Side-chain swaps in a minibinder against a PadR transcription regulator

A helical tyrosine, with two prolines and a lysine among its neighbors, marks the site considered here on the target, a transcription regulator PadR N-terminal domain-containing protein. All structures and effects on binding were computed, and none was measured.

Target sequence: MMKETQLLKGVLEGCVLDMIGQKERYGYELVQTLREAGFDTIVPGTIYPLLQKLEKNQWIRGDMRPSPDGPDRKYFSLMKEGEERVSVFWQQWDDLSQKVEGIKNGG

Starting binder, 85 residues: PMEYVEAIRKLEKPKDVLFKAIDVLYDSADKKGDEAGVDYLDYIMRALLEGKVTALEGAEKLRKFFAGRDEEAKEFLDKILEILQ

Backbone model:
Amino acid sequence: MMKETQLLKGVLEGCVLDMIGQKERYGYELVQTLREAGFDTIVPGTIYPLLQKLEKNQWIRGDMRPSPDGPDRKYFSLMKEGEERVSVFWQQWDDLSQKVEGIKNGG
Amino acid sequence: PMEYVEAIRKLEKPKDVLFKAIDVLYDSADKKGDEAGVDYLDYIMRALLEGKVTALEGAEKLRKFFAGRDEEAKEFLDKILEILQ
């Protein structure tokens, strides 16, 4: 059986995009939201490089906002292409999961 | 945080050393409710990824920030700086 982290690498991008599409979030908030969903080994060192990639692809946009006691926070929101990627991700996930479950249930 | 120093010492790339150090400090600061610390760690992580600081520079800024604020974090960063130098 593959480790959960290897399986997660195939889907993490879509999950992060979907969470950003649900509401604007900054990096720390994304890490905590993923942990609350049960991905308790997720750390900033995994998420922040992914966010940089998504921003460079213009799938998400970062906006700096004030913080009362420290440096500004970078909040992310979904761009048009990012919305399309979320839709494609769930379609691909549904197709894949159906095939995988078909093997377990039928074979 | 000090329990992670030996694992971090085994990392070859300076950037990976600071990434792991920030991961450790992030958990520590969050557990302590240190919102200012979390925000500063967020800032340094972004600066590192954008190439605005080296790993050594980032670690130095973190140590300066936590000195007098969180001595456990500062002590850990003293060790991280030894590794990076």

The binder met the target through two helices. From helix 2, Asp23, Tyr26, Asp27 and Asp30 faced the region around target Tyr28, Arg35 and Pro44. From helix 3, Asp42, Met45, Arg46 and Leu49 surrounded target Tyr48.

1. R46Q, in helix 3, ranked worse than the start. Binder Arg46 had rested against target Tyr48 and Lys74 and hydrogen-bonded to the backbone of Asp72. Glutamine kept only the Lys74 contact, suggesting that it was too small to cover this patch.

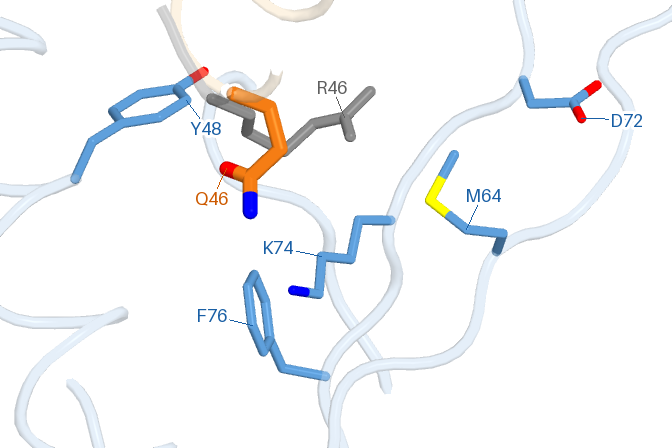
R46Q is shown with the old side chain in gray, the new one in orange, and target residues including Tyr48, Asp72 and Lys74 in blue. The close-ups each come from a single predicted structure, whose polar contacts are dashed; the text goes by what most predictions agree on, which may be fewer bonds.

2. D39A left predicted affinity about the same, and the start was retained. In helix 3, Asp39 had formed a hydrogen bond to target Ser67 and a salt bridge with Arg73, whereas alanine simply lay against Arg73. Those polar links appeared dispensable, although rearranged contacts along helix 2 may have compensated.

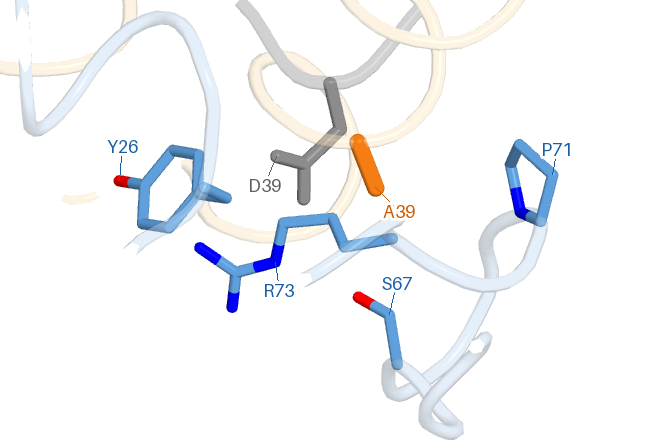
D39A is shown with target Ser67 and Arg73.

3. E35K ranked better and became the best design so far. This helix 3 position lay at the rim, where glutamate had grazed target Arg73 and lysine only brushed Tyr28. The benefit may have been indirect, since binder Tyr26 now reached target Arg35, while binder Asp30 and Asp39 gained hydrogen bonds to target Gln32 and Tyr26, respectively.

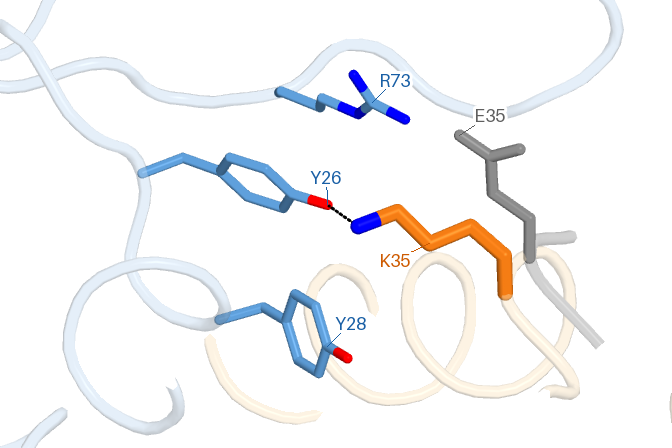
E35K is shown with target Tyr26, Tyr28 and Arg73.

4. With V38M, predicted affinity decreased sharply. Both valine and methionine leaned from helix 3 onto target Tyr28, so the contacts did not explain the loss. The longer, more flexible chain may have been harder to accommodate beside the ring.

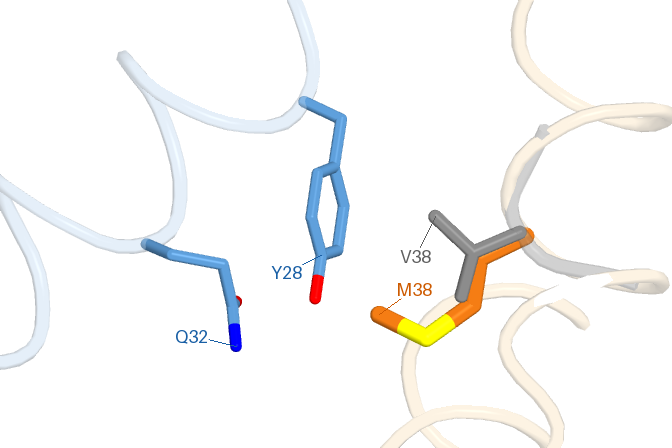
V38M is shown with target Tyr28 and Gln32.

5. The Y26E mutant was less likely to bind, by the model. Binder Tyr26 had spread across target Tyr28, Val31, Arg35 and Pro44. Glutamate made a hydrogen bond to Tyr28 and a salt bridge with Arg35, but it lost Val31, and binder Asp27 lost its own bridge to that arginine. The swap probably sacrificed ring surface merely to exchange one ion pair for another.

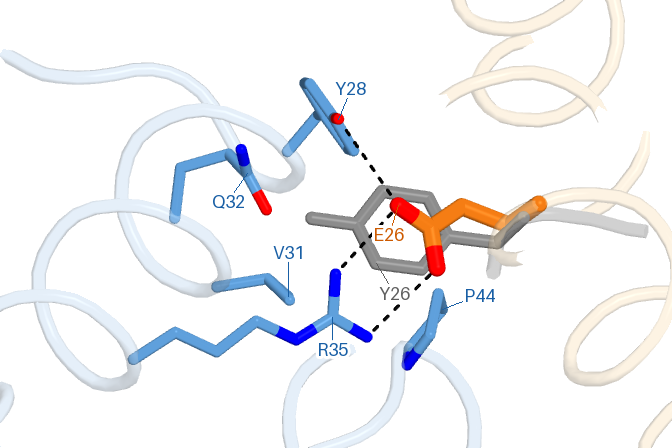
Y26E is shown with target Tyr28, Val31, Arg35 and Pro44.

6. D23H ranked far worse. In helix 2, Asp23 had touched target Val43 and hydrogen-bonded to the backbone of Gly45. Histidine added contact with Pro44 but lost that bond, and binder Tyr26 slipped off target Val31 and Arg35. A small carboxylate is a good acceptor for a backbone NH, a role the bulkier ring apparently could not fill.

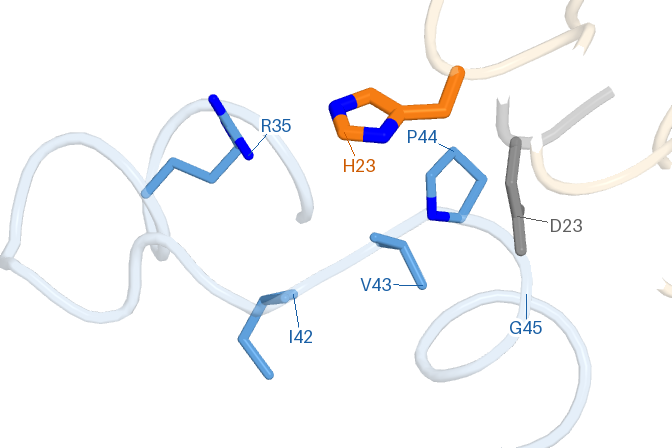
D23H is shown with target Val43, Pro44 and Gly45.

7. D39L caused a large decrease in predicted affinity. Binder Asp39 had hydrogen-bonded to target Tyr26 and paired with Arg73, while leucine met both through packing alone. Because alanine had been tolerated in the starting design, lost charge was an unlikely sole cause. Hydrophobic bulk among polar groups was a more plausible one.

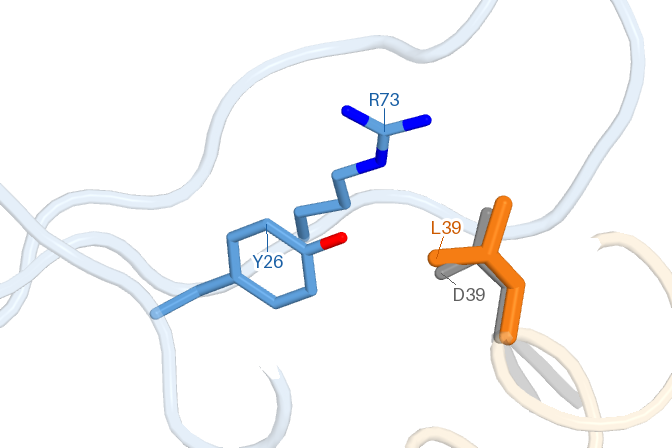
D39L is shown with target Tyr26 and Arg73.

8. The double mutant D27Q+M45S ranked far worse. At binder position 27, a salt bridge with target Arg35 dwindled to a glancing contact. At position 45, serine still met target Tyr48 but, unlike methionine, could not reach Pro44. The lost ion pair, the lost nonpolar cover, or both could have been responsible.

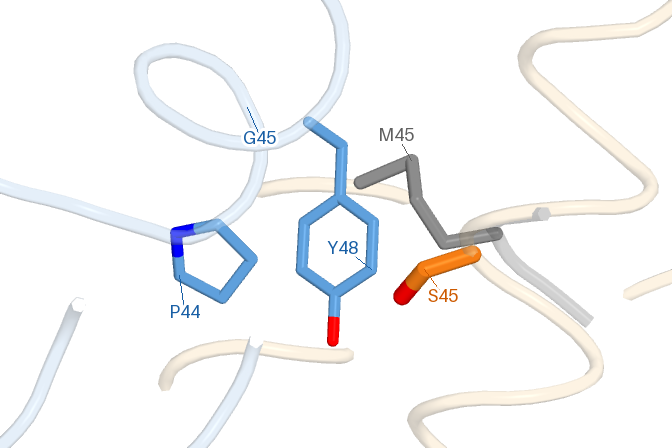
M45S is shown with target Pro44, Gly45 and Tyr48.

9. M45E made the design far less likely to bind, by the model. Binder Met45 had spanned the rings of target Pro44 and Tyr48. The mutant could not be placed reliably on the target, so its contacts were unknown, but burying a carboxylate against those rings would probably be costly.

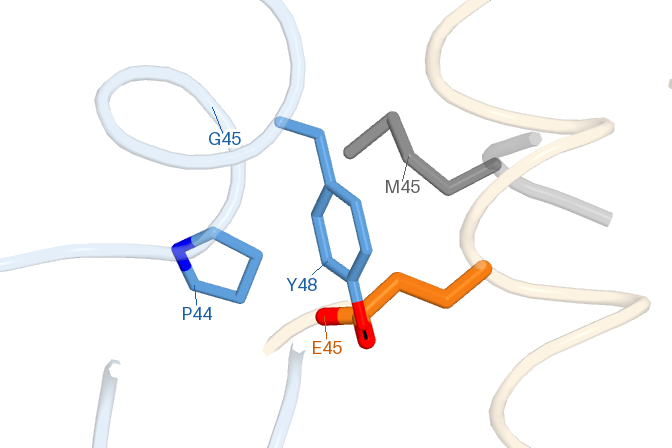
M45E is shown with target Pro44, Gly45 and Tyr48.

10. V38I increased predicted affinity and joined E35K in the best design so far. Isoleucine sat against target Tyr28 as valine had, and no other contact changed. Its extra carbon may have fitted well on a branched chain stiffer than methionine, though the contacts gave no clear reason for the gain.

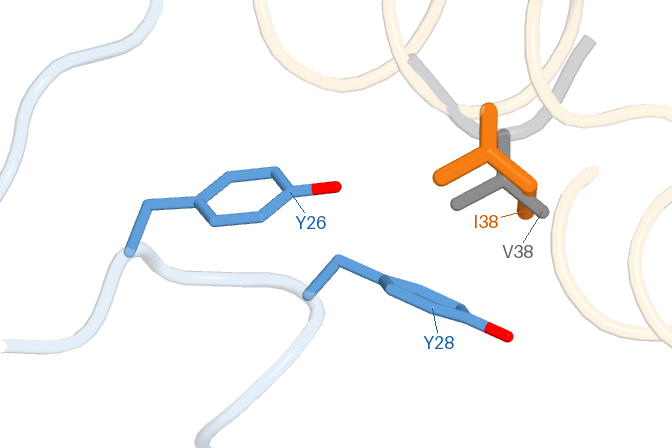
V38I is shown with target Tyr26 and Tyr28.

11. I38G ranked about the same, and isoleucine stayed. Glycine nearly lost touch with target Tyr28, but binder Asp42 gained a hydrogen bond to that residue's backbone, and binder Asp30 traded its bond to Tyr28 for a salt bridge with target Arg35. These adjustments may have offset the missing side chain, so size alone did not explain position 38.

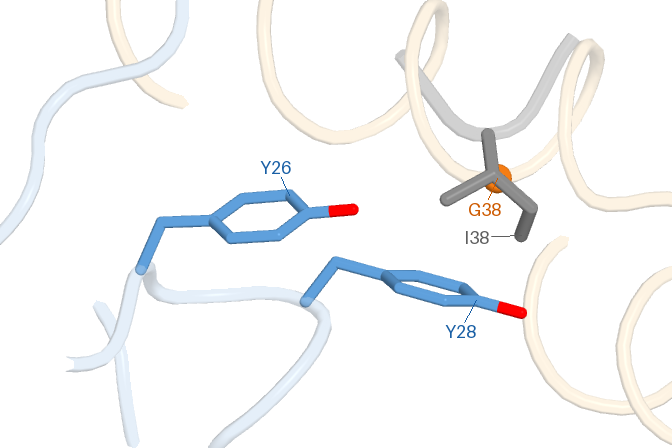
I38G is shown with target Tyr26 and Tyr28.

12. F19I+R46W ranked better, and both swaps were carried forward. In helix 2, Phe19 had made no lasting contact, and isoleucine only skimmed target Gly45. Binder Trp46 gave up arginine's bond to target Asp72, kept Tyr48 and Lys74, and added Leu51 and Phe76. A broad indole on this largely hydrophobic patch was a plausible source of the gain, but neither swap was tested alone.

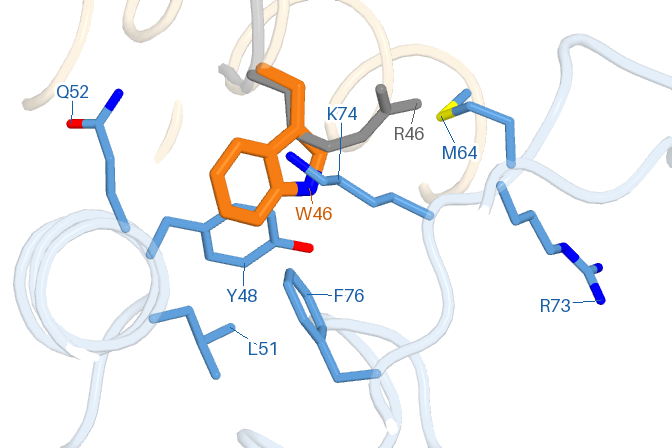
R46W is shown with target Tyr48, Leu51, Lys74 and Phe76.

13. Y26F made little difference to predicted affinity and was not kept. Phenylalanine held on to target Tyr28 and Pro44 while losing Val31, Arg35 and a hydrogen bond to Gln32. Taken with the glutamate mutant, this suggested that the binder's ring mattered more than its hydroxyl.

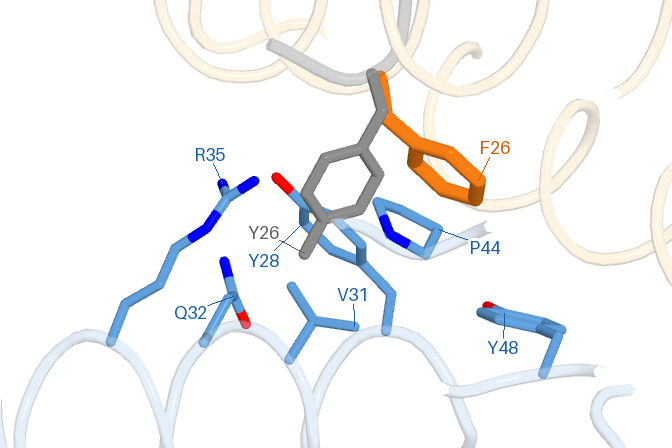
Y26F is shown with target Tyr28, Gln32 and Pro44.

14. The D27E mutant was about as likely to bind, by the model, and aspartate was retained. Both acids formed the salt bridge with target Arg35, whose flexible side chain could presumably adjust to the extra methylene.

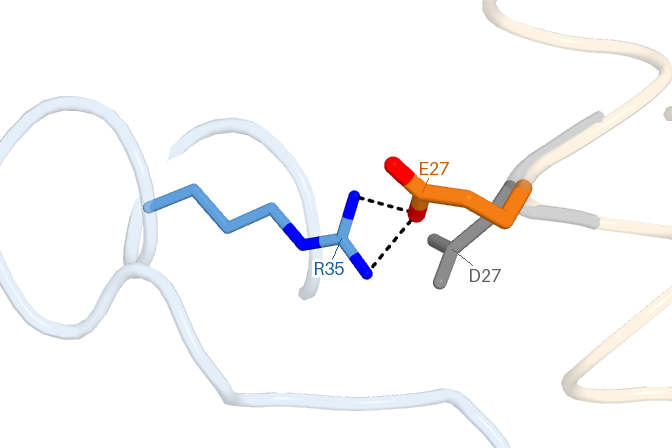
D27E is shown with target Arg35.

15. D39N ranked about level with the best design so far and was set aside. Aspartate's hydrogen bond to target Tyr26 and salt bridge with Arg73 gave way to hydrogen bonds with Ser67, Arg73 and the Pro71 backbone, plus contact with Asp69 and Gly70. A small neutral amide seemed to suit this loop region as well as an acid did.

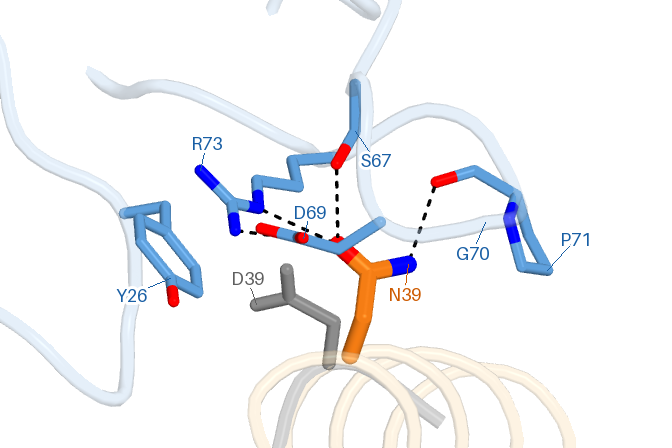
D39N is shown with target Tyr26, Ser67, Pro71 and Arg73.

16. Predicted affinity decreased with I38M+D42W. Binder Met38 remained on target Tyr28. Binder Trp42 lost aspartate's hydrogen bond to target Tyr48 but touched a wider area, including Tyr28, Val31, Pro44 and Ile47. Meanwhile, binder Trp46 came away from target Leu51 and Phe76. The new ring may have disturbed its neighbor, but methionine had already fared badly at position 38, so the blame could not be assigned.

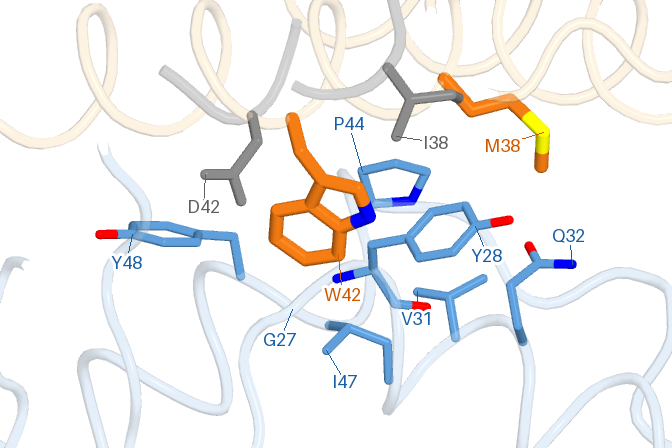
I38M+D42W is shown with target Tyr28, Val31, Pro44, Ile47 and Tyr48.

17. E50D left the ranking essentially unchanged and was not adopted. In helix 3, Glu50 had paired with target Lys74, whereas the shorter aspartate hydrogen-bonded to Gln52. One polar contact apparently stood in for the other.

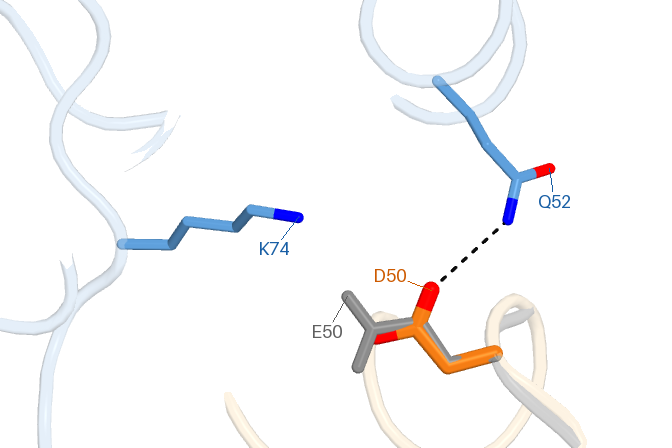
E50D is shown with target Gln52 and Lys74.

The best design overall was mutant 12, carrying F19I+E35K+V38I+R46W. It ranked far better than the start, and its interface was predicted with confidence.

Final sequence: PMEYVEAIRKLEKPKDVLIKAIDVLYDSADKKGDKAGIDYLDYIMWALLEGKVTALEGAEKLRKFFAGRDEEAKEFLDKILEILQ

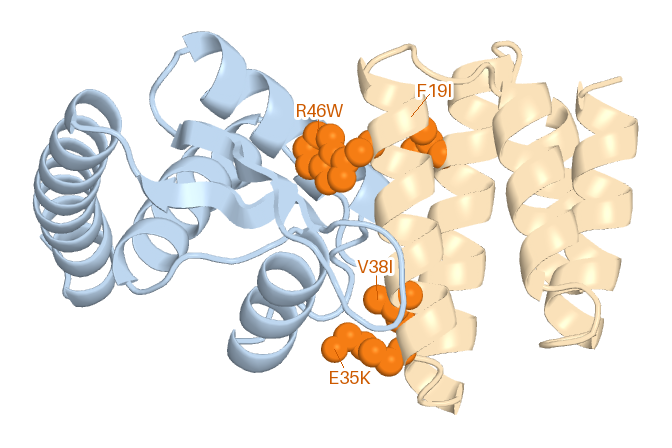
The final complex is shown with the target in pale blue, the binder in pale orange, and side chains that differ from the start as orange spheres.

The predictions favored a binder that covered the target's rings with nonpolar side chains: an aromatic at position 26 against target Tyr28 and Pro44, methionine at 45 across Pro44 and Tyr48, and tryptophan at 46, tested only with Ile19, reaching Leu51 and Phe76. Isoleucine served well at 38, although glycine did about as well. Around these, the model preferred binder Asp23 at the target's Gly45 backbone and Lys35 at the rim, and it accepted either acid at 27 and 50 and a small or polar residue at 39. It disfavored glutamate at 26 or 45, histidine at 23, methionine at 38, leucine at 39 and glutamine at 46, along with the pairs D27Q+M45S and I38M+D42W.